Scientist: How does a small protein grip a β-sheet where greasy side chains lie among charged ones? It has to cover the former without stranding the latter away from water. Our target is a SnoaL-like polyketide cyclase from Pseudomonadota.

Its sequence is: MDRRHLLAGFSLAGLAAQALSSPAANAQEPSAGRQLIDKFAATLSAHDIEAFAALFADSYVNHQVSAAAPVPTSIPPKKASVGFFAARLKGLPDLRVTVEVELATNDMAAASFLYEGTHTATYLGVPATGRRLRFTSCDIFRIADGKFTEHWGMGDIAGVMAQLKG

The starting 88-residue minibinder is: MKLEVYFNDDLSDEDREIIEEVLEKLSGGKFSLEEFLEFLKKRPLDRRMINKLFSLLLAFYMKEGISPEELMKAFKAFEEFFKEKEER

Colleague: The structures, and whether a mutation strengthens, weakens or preserves binding, are computed rather than measured. Each trial is compared with the template, the best design so far.

Scientist: Take E4->F with R48->F. Binder strand residue E4 hydrogen-bonds to target S31 and A104, while helical R48 touches target T136 and forms a salt bridge with E100.

Colleague: The pair is predicted to be harmful, and the variant cannot be placed reliably on the target. Phenylalanine presumably cannot replace those polar side-chain interactions, but either mutation could be responsible.

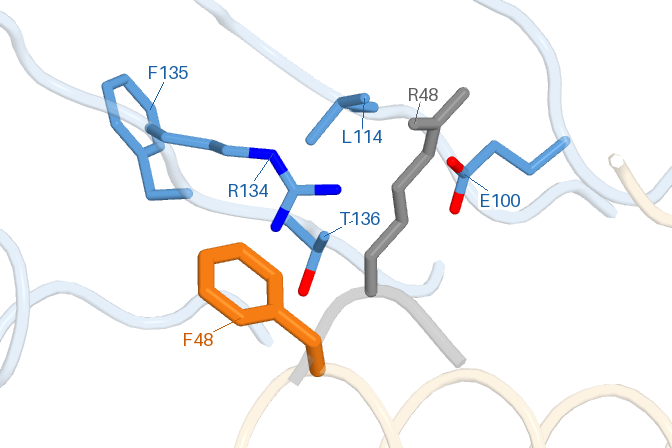
R48->F near target E100, R134 and T136, with the old side chain gray, the new one orange and target residues blue. In every panel, a dashed line is a polar contact in that particular model; some don't hold up in repeat predictions, and the text doesn't count them.

Scientist: What about L3->F, D9->P and S27->E? In the binder's loops, L3 touches target L103 and D9 sits near the like-charged target E100. Helical S27 has no lasting contact.

Colleague: This design is predicted to bind much more tightly and becomes the template. F3 spans target L103, T105 and M108, binder E4 gains a salt bridge to target R34, and neither P9 nor E27 makes steady contact. Broader nonpolar coverage and less repulsion may both contribute.

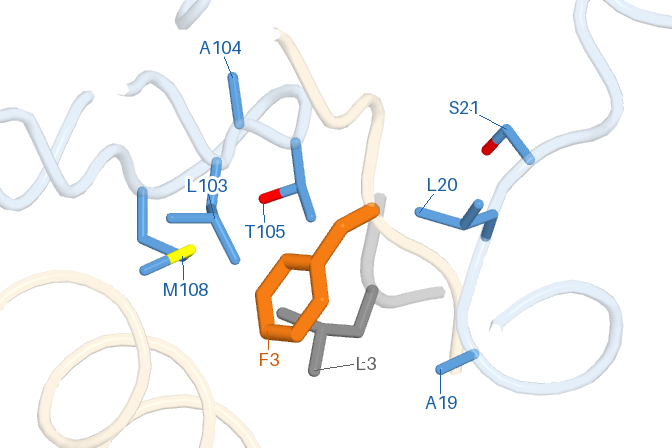
L3->F near target L103, T105 and M108.

Scientist: And F7->I, L23->V and P68->A? Strand residue F7 rests on target L12 and V101. In the helices, L23 grazes target L12 and L15, and P68 grazes R142 and W152.

Colleague: Together they are expected to reduce affinity sharply. I7 keeps the same partners, V23 only brushes L12, and A68 settles against W152, while binder L56 loses target L103. Smaller side chains may loosen the packing, though no single culprit emerges.

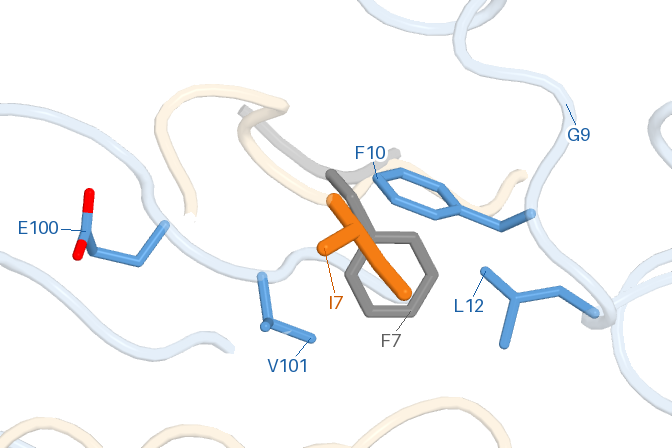
F7->I near target L12 and V101.

Scientist: What does E79->Q do? E79, in the binder's fourth helix, hydrogen-bonds to target S66.

Colleague: It is predicted to destabilize the complex greatly. Q79 lies against target M154 instead, and the salt bridge from binder E4 to target R34 disappears. With shape nearly unchanged, the charge may be what matters.

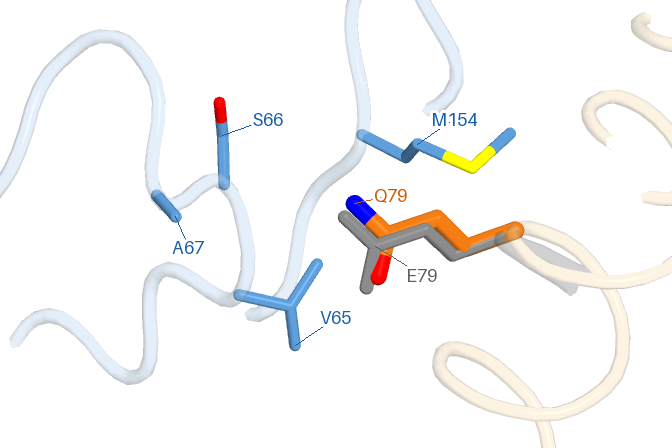
E79->Q near target S66 and M154.

Scientist: How about M62->L? M62, in the binder's third helix, sits against target M108 and I140.

Colleague: Much weaker binding is predicted. L62 keeps both partners, though binder E4 again loses its salt bridge. The local contacts don't explain the drop; perhaps flexible methionine fits where branched leucine cannot.

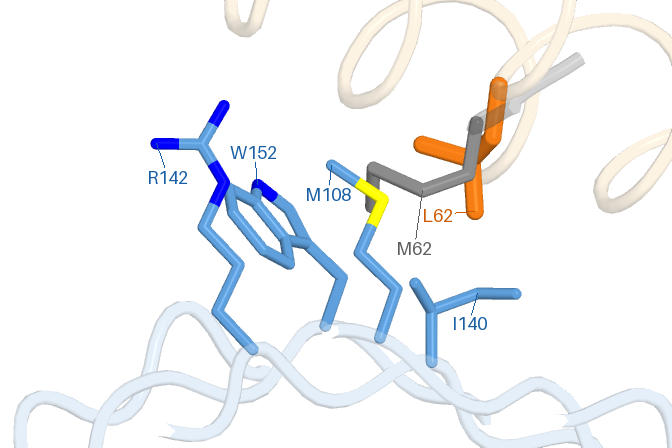
M62->L near target M108 and I140.

Scientist: Along that helix, L56 touches target L103. What happens with L56->I?

Colleague: That is expected to enhance affinity, and the template adopts it. I56 meets the same target residue, so the contacts offer no explanation, although branching nearer the backbone might give a snugger fit.

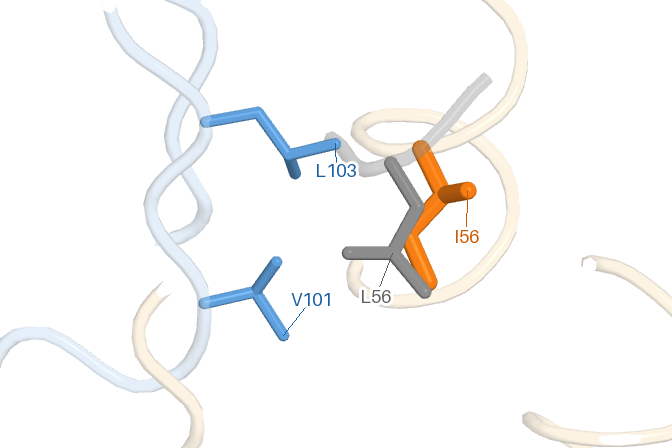
L56->I near target V101 and L103.

Scientist: And I56->K, at that same contact with target L103?

Colleague: It is predicted to be very harmful, and no trustworthy bound arrangement emerges. Lysine would probably bury a charge in nonpolar surroundings that accommodate leucine or isoleucine.

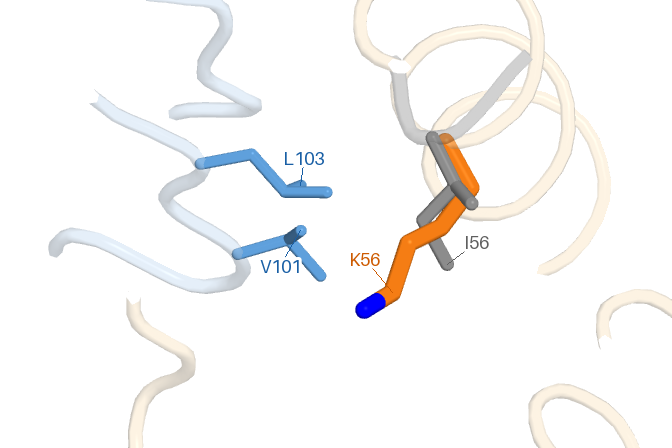
I56->K, overlaid on the template's pose, near target V101 and L103.

Scientist: Consider Y6->S in the binder's strand. Y6 touches target V99 and E102, and pairs backbone to backbone with E102.

Colleague: The mutation is predicted to be harmless, with no real gain, so Y6 stays. S6 loses V99 but keeps the contact and pairing with E102. This position seems to work mainly through its backbone.

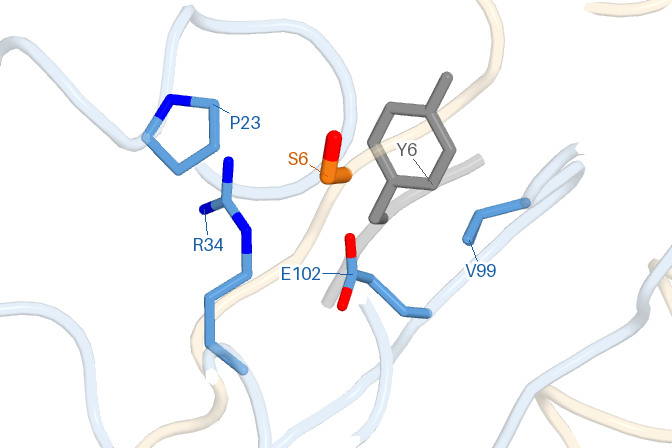
Y6->S near target R34, V99 and E102.

Scientist: What about S55->A? In the third helix, S55 touches target A111 and hydrogen-bonds to the backbone of A111 and S112.

Colleague: Alanine is predicted to stabilize the complex and joins the template. It keeps the A111 contact without the hydrogen bonds. A buried hydroxyl may not repay the cost of leaving water, and alanine also favors a helix.

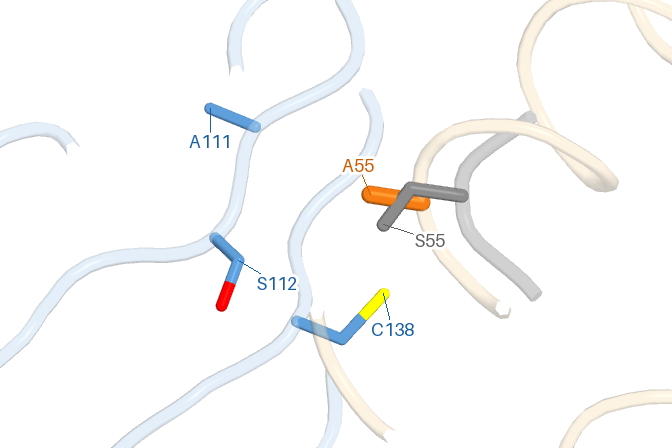
S55->A near target A111, S112 and C138.

Scientist: Then E4->I? Binder E4 now touches target P30, S31 and R34, hydrogen-bonds to S31, and pairs with the backbone of A104.

Colleague: The variant is predicted to bind more weakly. The binder shifts, and I4 only skims target E102, L103 and A104. Glutamate's polar contacts probably help hold the strand in place, which would also fit the earlier trial with phenylalanine here.

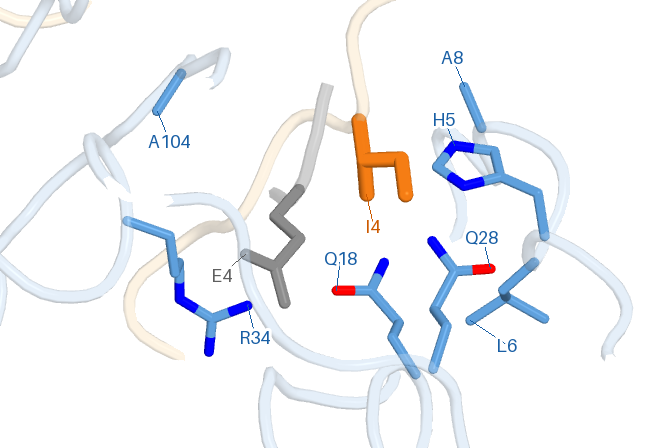
E4->I near target R34 and A104.

Scientist: Take R47->M, K52->A and F54->M, all in the third helix. R47 forms a salt bridge with target D156 and also contacts T136 and G155. K52 bridges to target E100 and touches V101, while F54 covers C138 and M154.

Colleague: Affinity is expected to stay about the same, so the template stands. The binder shifts and both salt bridges go. A52 keeps V101, M54 keeps both partners, and binder M47 and N51 hydrogen-bond to target T136. Those bonds may compensate, or the bridges may be worth little.

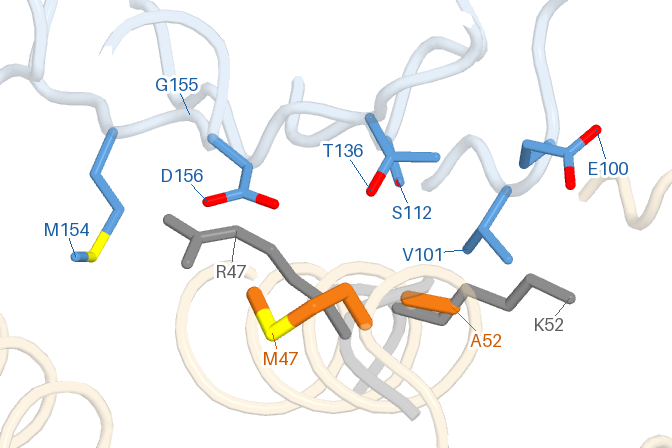
R47->M and K52->A near target E100, V101, T136 and D156.

Scientist: How about F7->L with M72->Y? F7 touches target V101, and M72, in the fourth helix, touches H63, V65 and W152.

Colleague: The pair is predicted to be neutral and is not kept. L7 reaches target A13 as well as V101, while Y72 retains only V65, so gains and losses may cancel. Binder E79 also loses its hydrogen bond to target S66, suggesting that this bond is dispensable.

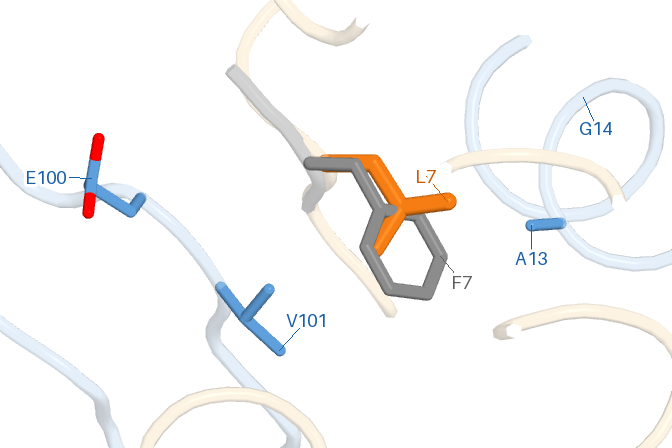
F7->L near target A13 and V101.

Scientist: And K2->E with F54->M? Loop residue K2 brushes target A104 and T105, and F54 still covers C138 and M154.

Colleague: These are predicted to be helpful, and both enter the template. E2 remains peripheral and M54 touches just C138. Binder F75 gains target C138, and binder E79 moves from target S66 to M154. Repacking or the charge reversal could be the cause, since neither mutation appears alone. E79 now sits against the same residue that Q79 did, so that move hardly explains glutamine's predicted penalty.

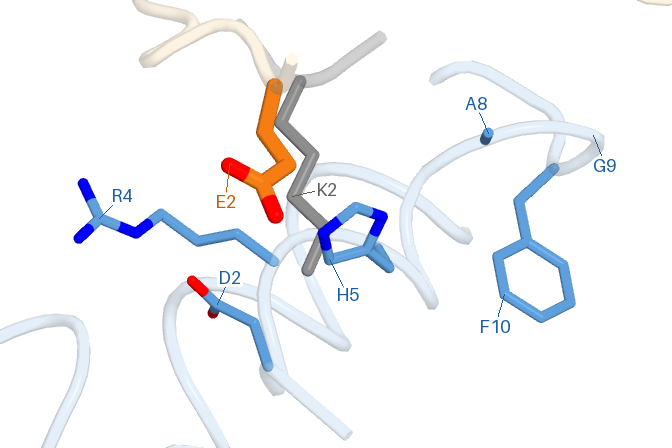
K2->E near target D2, R4 and H5.

Scientist: What does F7->I do by itself, given F7's contact with target V101?

Colleague: It is predicted to leave binding essentially unchanged, and F7 stays. I7 only grazes target E100 and V101, so the ring seems optional. The large predicted loss in the earlier trial containing F7->I may therefore come from L23->V, P68->A or the combination, although the template has since changed.

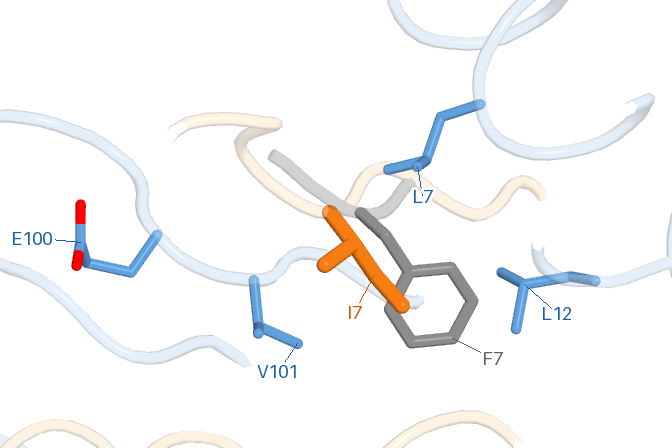
F7->I near target L7, L12, E100 and V101.

Scientist: What about E20->F, A59->Q and F78->Y, all in helices? E20 brushes target A13, A59 touches L103, and F78 rests on M154.

Colleague: The set is expected to reduce affinity substantially. F20 finds no steady partner, Y78 stays on M154, and Q59 keeps L103 while hydrogen-bonding to the backbone of target A110. The binder shifts, and its F3 loses target M108. Glutamine may crowd a tight spot despite the new bond, but the other mutations could share the blame.

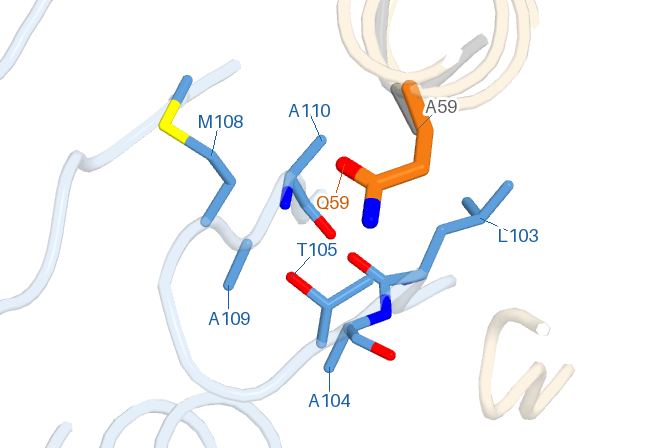
A59->Q near target L103, M108 and A110.

Scientist: Which design comes out best overall?

Colleague: The one carrying K2->E, L3->F, D9->P, S27->E, F54->M, S55->A and L56->I. It is predicted to bind much more tightly than the start, with a confidently modelled interface.

Its sequence is: MEFEVYFNPDLSDEDREIIEEVLEKLEGGKFSLEEFLEFLKKRPLDRRMINKLMAILLAFYMKEGISPEELMKAFKAFEEFFKEKEER

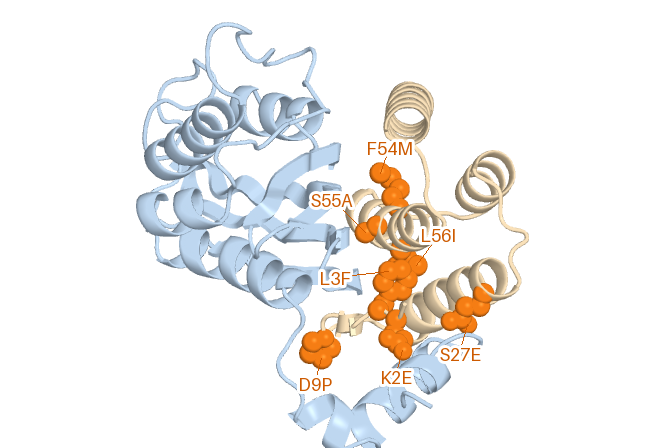
The whole final complex, with the target pale blue, the binder pale orange and side chains that differ from the start as orange spheres.

Scientist: So what does this target want from a binder?

Colleague: The predictions favor a strand paired with the target's backbone at E100, E102 and A104, backed by helices covering the nonpolar sheet. On the strand, they favor glutamate at binder position 4, facing target S31 and R34, while positions 6 and 7 tolerate smaller side chains. Binder F3 covers target L103 and M108, though its predicted benefit comes as part of a group.

In the helices, they favor alanine at binder position 55 against target A111, isoleucine at 56 near L103, methionine at 62 against M108 and I140, and glutamate at 79. Binder F75, F78 and F82 cover target M154 in the model, but their individual worth is untested.

The predictions argue against a charge like lysine's at binder position 56, leucine at 62, glutamine at 79, a hydrophobe at 4 and, less certainly, a bulky polar residue at 59. Across this sheet, they seem to reward close nonpolar fit more than extra hydrogen bonds.